# Designing a minibinder for the acetolactate synthase 2 small subunit

How can a small protein hold a surface that mixes an exposed strand edge, greasy side chains and scattered charges? The strand needs hydrogen-bond partners, the nonpolar groups need cover, and the charges need water or a counterpart. This is the problem posed by a site on the acetolactate synthase 2 small subunit from Gammaproteobacteria.

Target sequence: MNHVLNITTNNTPAIVERLLQVTRYRGYELAGLELASHADASSLCITLTVRSDKPIQLLTNQLHKLYDIQQLELVSADLAMLRA

Starting binder, 68 residues: SKRLEFFLDGARVEPVIEDDGTVYVRITIFAKKYGRPVSRDFTFKGLSAEEVYNYIKVLVRALKAQFN

Structure prediction before any mutation:
């Protein structure tokens, strides 16, 4: 149900908004978000927590297509689900 | 009431110190949907106050869209 994604992208509000818009459009609920500046302040490390009964690969496949996504990594969904 | 609306009731700002000594800001946004309280937590590490402010605007828009 809950899935955690680690995403590295450019540090701009427009890109975070686009990421959240895609997440919602694909039917995933925003459950939490952590934003952390990279050491040089040009990159943003995002911990995105989403809630859905859909396979997370439907979301990650769409997020990989965004121009500004530098890295995207799925954290273990099974463990996060059991404790979240 | 009107169509579905997300009303912002306020925010709680908390400095957080983790076990490893990391310091960051957690912001809890409080709102109501159909008169029911809802809240979401957001964490900001290493960001300036201006950056946090701009990201809060983005998150409020996303929450409004999510709860409508």
């Amino acid at each position: 149900m809950n899935h955690v994604l680690n995403i590295t992208t450019n540090n701009t509000p427009a890109i975070v908004e686009r990421l959240l818009q895609v997440t919602r459009y694909r039917g995933y609920e925003l459950a939490g978000l952590e934003l952390a500046s990279h050491a040089d302040a040009s990159s943003l490390c995002i911990t995105l927590t989403v809630r859905s009964d859909k396979p997370i690969q439907l979301l990650t496949n769409q997020l990989h297509k965004l121009y500004d996504i530098q890295q995207l990594e799925l954290v273990s969904a099974d463990l996060a689900m059991l404790r979240a | 009431s009107k169509r579905l609306e997300f009303f912002l009731d306020g925010a709680r700002v908390e400095p957080v110190i983790e076990d490893d000594g990391t310091v960051y800001v957690r912001i809890t946004i409080f709102a109501k949907k159909y008169g029911r309280p809802v809240s979401r937590d957001f964490t900001f590490k290493g960001l300036s106050a201006e950056e946090v402010y701009n990201y809060i605007k983005v998150l409020v828009r996303a929450l409004k869209a999510q709860f409508n």

The binder lays its fourth strand along target residues L33 to S37 and rests its helix against target V16, E17, L20 and R24. All structures and outcomes here are computed predictions, and none has been checked by experiment. Every mutation is in the binder, and each mutant is compared with the working design, the best one so far.

## F42Y

What does a hydroxyl on this strand residue do? The mutant ranks far higher and becomes the working design. F42 lies against target L30 and L33, whereas tyrosine keeps only L33. Binder R40 and Q66 also lose some packing, so the contacts do not explain the gain.

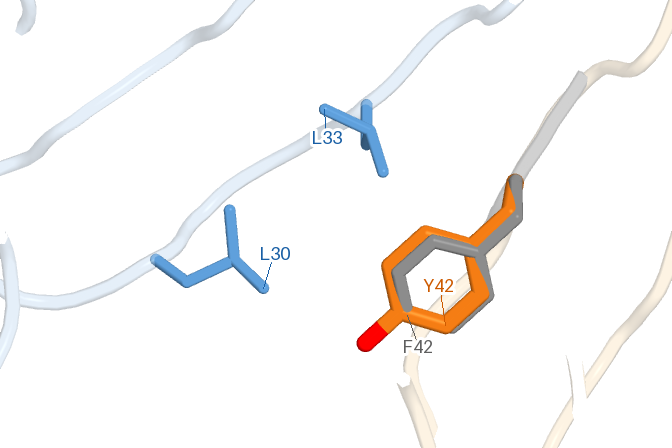
F42Y beside target L30 and L33, with the old side chain gray, the new one orange and target residues blue. Throughout, dashed lines are the polar contacts of just the one model drawn; the text goes by what most predictions agree on, which may be fewer bonds.

## P15A and Y42F

What if phenylalanine returns while P15 becomes alanine? The mutant is expected to be a much stronger binder and is carried forward. F42 covers target L30, G32 and L33, and R40 and Q66 recover their packing. Position 15 makes no steady target contact, yet it is now the only difference from the start. Alanine may help indirectly, restoring to the second strand a backbone NH that proline lacks.

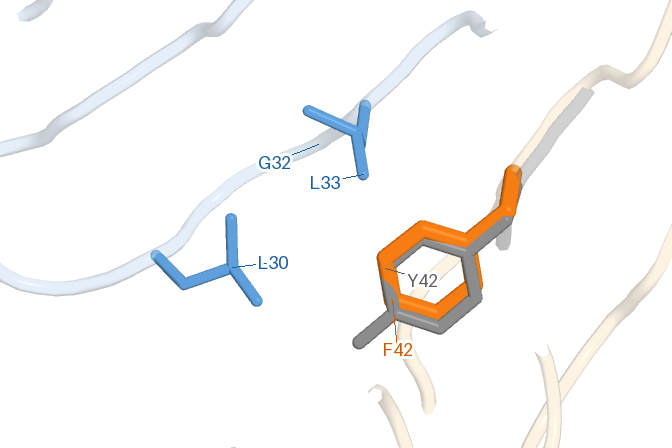
Y42F with target L30, G32 and L33.

## F44Y

How does tyrosine fare at strand position 44? It ranks far lower. Both rings rest on target L35, and binder V58 even gains contact with target V16. The hydroxyl may be hard to accommodate in this nonpolar spot.

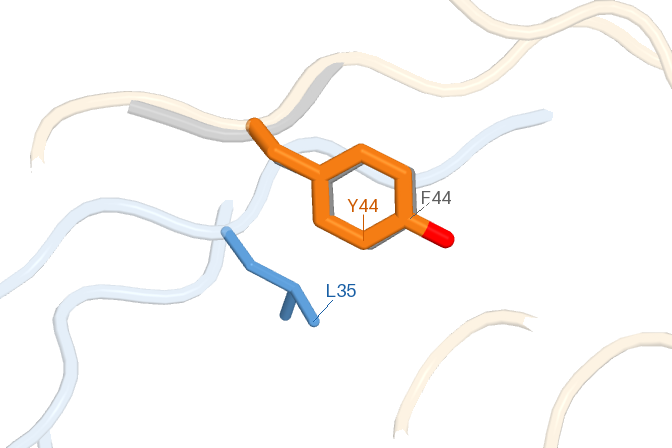
F44Y next to target L35.

## F44I

Does position 44 need a ring? Apparently not, as isoleucine ranks about the same and the working design keeps F44. The branched side chain still meets target L35, suggesting that nonpolar cover is enough.

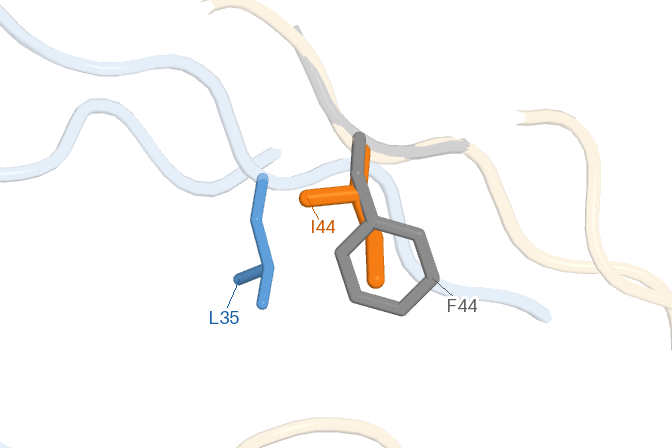
F44I next to target L35.

## R40I

What happens without the charge at strand position 40? Predicted binding is essentially unchanged. Arginine forms a salt bridge with target E29, hydrogen-bonds to the L30 backbone and touches A31, while isoleucine keeps only A31. Arginine also lies near positive target R51, so relief of repulsion may offset the lost bonds.

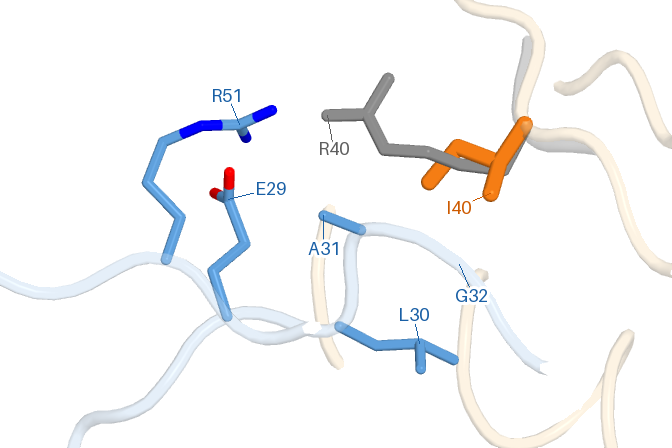
R40I with target E29, L30, A31, G32 and R51.

## T43F and L47S

What comes of a larger strand residue and a smaller loop residue? Together they rank much lower. F43 preserves threonine's backbone pairing with target L33 and L35. L47 covers target L35, S37 and L44, but serine offers only a backbone hydrogen bond to S37. New hydrogen bonds appear elsewhere, while R40 loses its salt bridge. Lost nonpolar cover is a plausible cause, though neither mutation is tested alone.

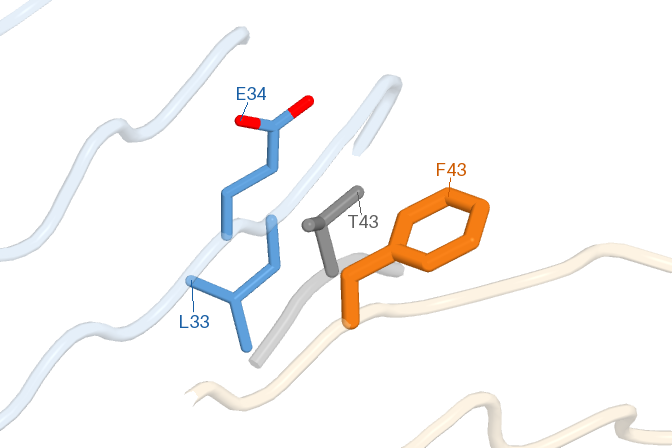
T43F with target L33 and E34.

## L59W

Is there room for tryptophan at helix position 59? The mutant is expected to be a far weaker binder, and the prediction finds no reliable placement for it. Leucine sits against target L33, where the large indole probably crowds the helix away.

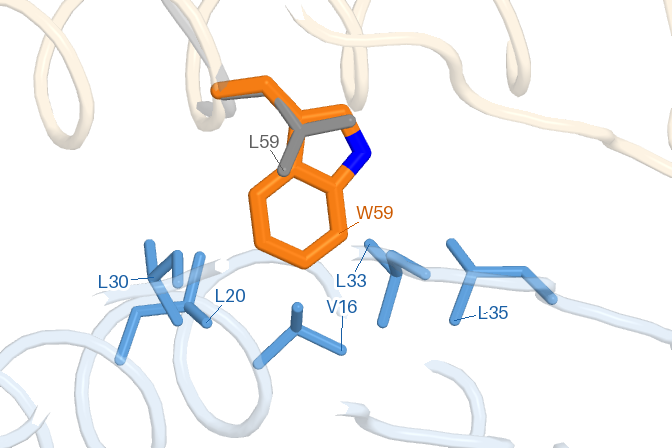
L59W among target V16, L20, L30, L33 and L35.

## Y55L and Q66K

How do these two helix mutations fare together? They rank far lower, leaving the binding arrangement uncertain. In the working design, Y55 hydrogen-bonds to target N11 and the T12 backbone while contacting T12, P13, V16, L35 and L44. Q66 lies on target E29 and L30 and bonds to the L30 backbone. Either replacement could be responsible.

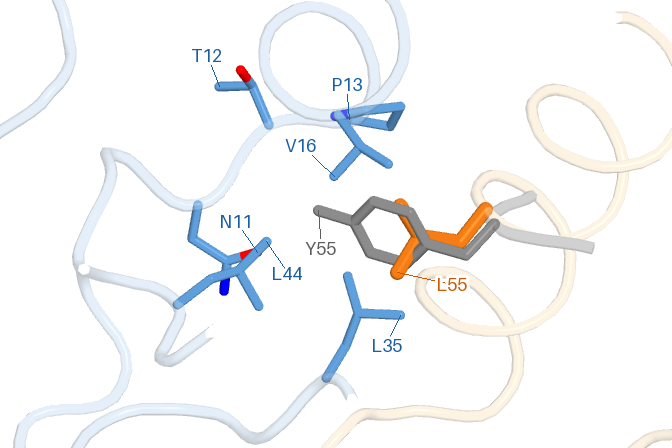
Y55L with target N11, T12, P13, V16, L35 and L44.

## R40K and F42Y

What does tyrosine at 42 do alongside lysine at 40? Much weaker binding is predicted. Lysine keeps the salt bridge to target E29 but loses L30 and A31. Y42 touches only target L33, and Q66 lets go of E29 and L30. The region around target L30 seems to loosen. Since F42Y helped the starting binder, its effect may depend on the surrounding sequence, or lysine may be the cause.

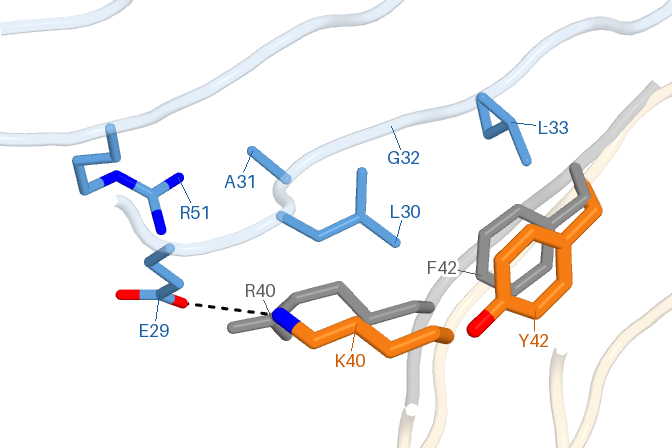
R40K and F42Y with target E29, L30, A31, G32, L33 and R51.

## R40V

Can valine stand in for R40? It ranks level with the working design, which is retained. Like isoleucine, it touches only target A31, and here binder L59 also slips off target L33. Arginine's polar contacts again appear dispensable.

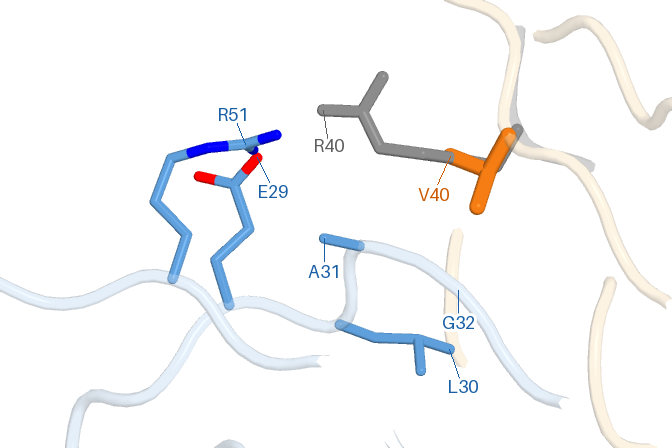
R40V with target E29, L30, A31, G32 and R51.

## V58W

What does extra bulk do at helix position 58? The mutant falls far lower in rank. Valine touches target P13 and E17, but tryptophan reaches only E17, and binder E51 loses its hydrogen bond to target N11. The large ring may shift the helix.

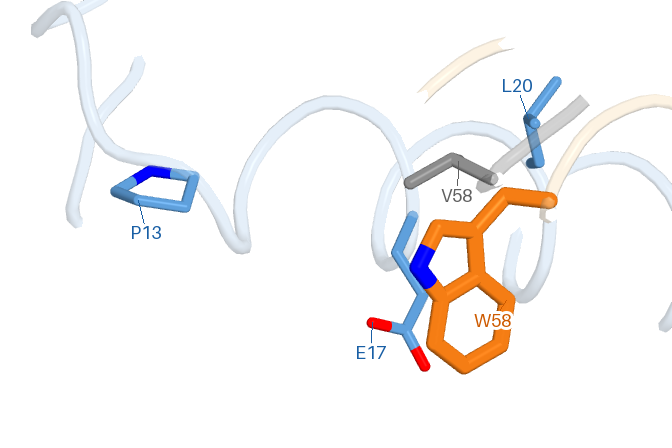
V58W near target P13, E17 and L20.

## I27L and A62P

What follows from leucine in the third strand and proline in the helix? The pair is expected to make a much weaker binder. Position 27 has no steady target contact before or after, and P62 meets target L20 just as alanine does. Proline interrupts helical hydrogen bonding, making it the likelier cause, but I27L cannot be excluded.

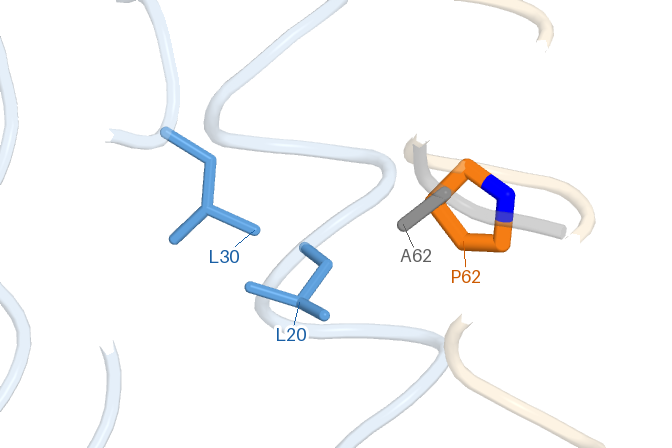
A62P near target L20 and L30.

## F67H

Does a more polar ring matter at the helix's end? The ranking hardly moves, and F67 stays. Both side chains merely graze target E29, consistent with a position at the edge of the interface.

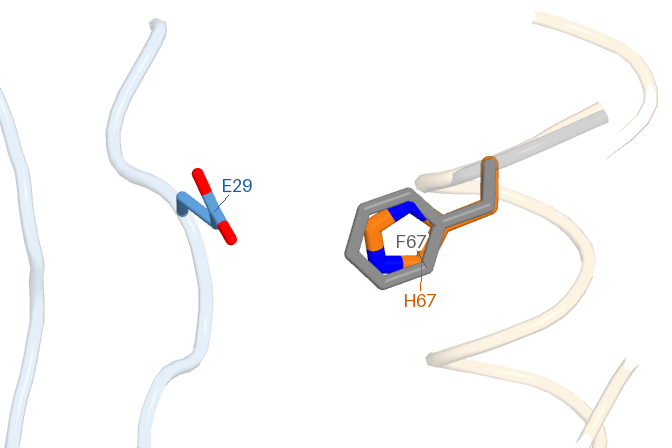
F67H near target E29.

## N54E and L63I

What about adding a charge and swapping a leucine for its isomer? These helix mutations leave predicted binding about the same and are not kept. Position 54 only brushes target P13 in either form, and position 63 loses a faint contact with target L30. Neither seems to contribute much.

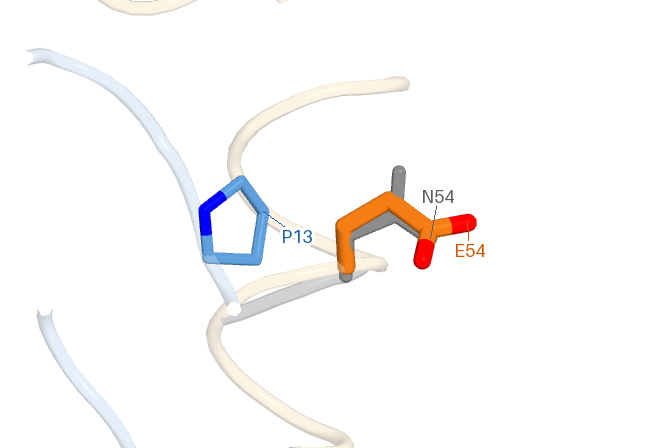
N54E near target P13.

## F44R

Can position 44 take a charge? Arginine ranks far lower, with no dependable model of the complex. Phenylalanine covers target L35, and placing a guanidinium group against that leucine would probably cost favorable contact with water.

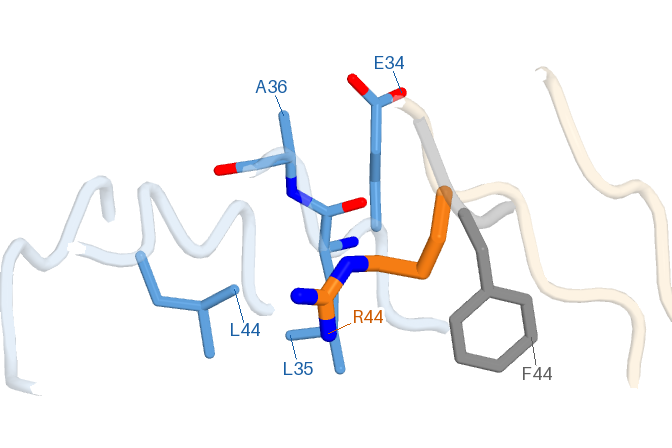
F44R laid onto the earlier design's pose, with target E34, L35, A36 and L44.

## F44L

How does leucine compare at 44? It ranks about equal, so phenylalanine remains. Contact with target L35 persists, although binder L47 loses target S37 and binder L59 loses target L33. As with isoleucine, a moderate hydrocarbon side chain appears sufficient.

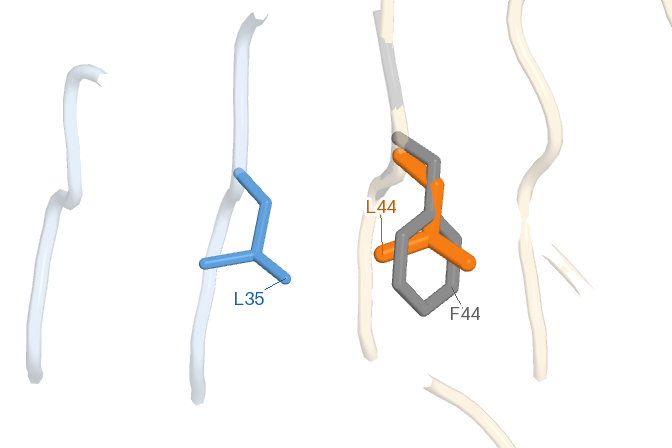
F44L next to target L35.

## F44W

And what of a larger ring at 44? Tryptophan is expected to bind far more weakly. It still touches target L35, while neighboring binder K45 loses packing on target E34. Like tyrosine, it adds both size and a polar group, and either could be the difficulty.

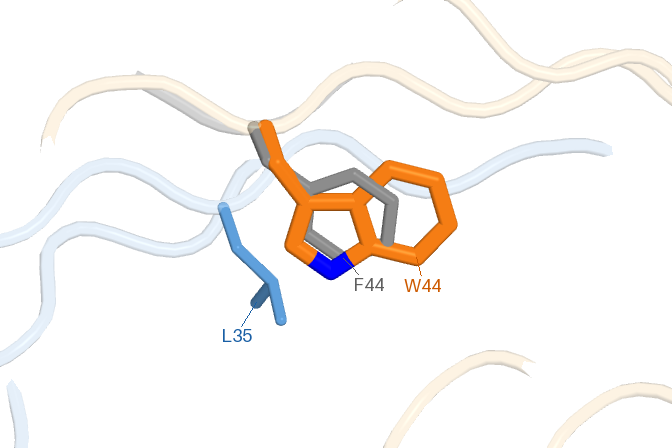
F44W next to target L35.

## E51T and Q66F

What happens when two polar helix residues give way to threonine and phenylalanine? The mutant ranks lower. T51 loses glutamate's hydrogen bond to target N11. F66 adds contact with target T23 and R24 but cannot bond to the L30 backbone, and binder F42 and L59 lose some packing. The wider contact seems not to repay these losses, though the two mutations cannot be separated.

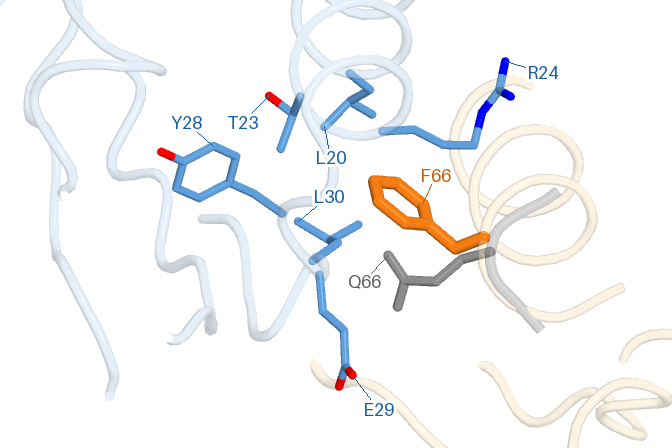
Q66F with target L20, T23, R24, Y28, E29 and L30.

## D41T and Y55L

How does leucine at 55 fare with threonine at strand position 41? This mutant ranks far lower. D41 only skims target G32 and L33, and threonine makes no steady contact. L55 retains target V16 and L35 but loses tyrosine's hydrogen bonds and wider reach, while binder K45 loses its salt bridge to target E34. Both mutants containing Y55L drop sharply, which points to the tyrosine without isolating it.

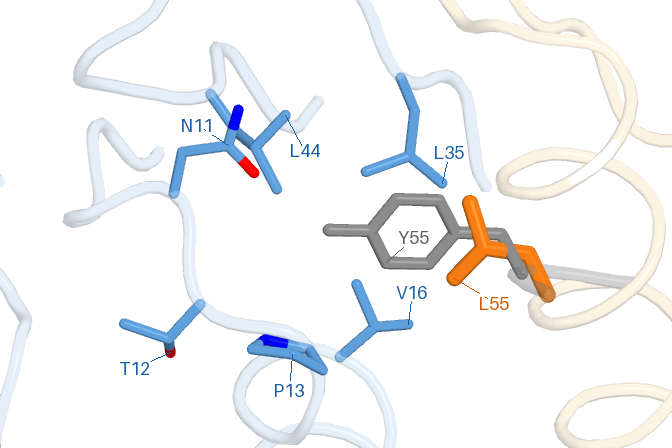
Y55L with target N11, T12, P13, V16, L35 and L44.

## What the predictions favor

The best design is the starting binder with P15A alone, and it ranks far higher than the start, with a confidently modelled interface.

Final sequence: SKRLEFFLDGARVEAVIEDDGTVYVRITIFAKKYGRPVSRDFTFKGLSAEEVYNYIKVLVRALKAQFN

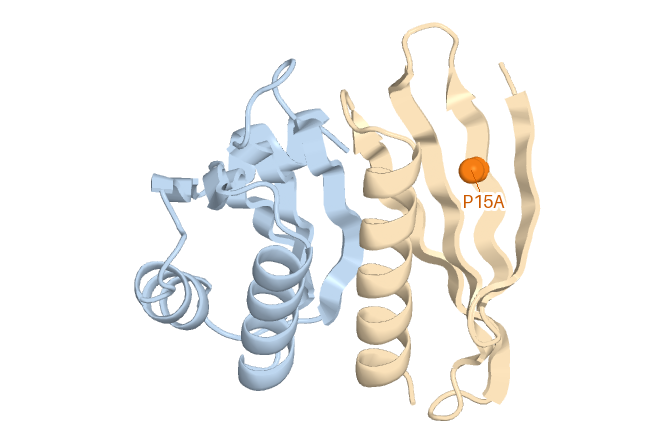
The whole final complex, with the target pale blue, the binder pale orange and the changed side chain, A15, as orange spheres.

The predictions favor a binder strand whose T43 and K45 pair through their backbones with target L33, L35 and S37, backed by nonpolar cover for the target's leucines. Binder position 44 suits phenylalanine, isoleucine or leucine, while tyrosine, tryptophan and arginine rank far lower. F42 and L47 extend that cover, although the evidence at 42 is mixed and L47 changes only in a pair.

On the binder helix, the predictions favor modest nonpolar residues at 58 and 59, and probably alanine at 62. Y55 appears valuable for combining packing with hydrogen bonds to target N11 and T12. E51 and Q66 supply further hydrogen bonds, and K45 and R61 pair with target E34 and E17, though their individual worth is untested.

Binder position 40 tolerates isoleucine or valine, and 54, 63 and 67 accept the replacements tried. The predictions argue against tryptophan at 58 or 59, and against proline in the second strand and probably in the helix.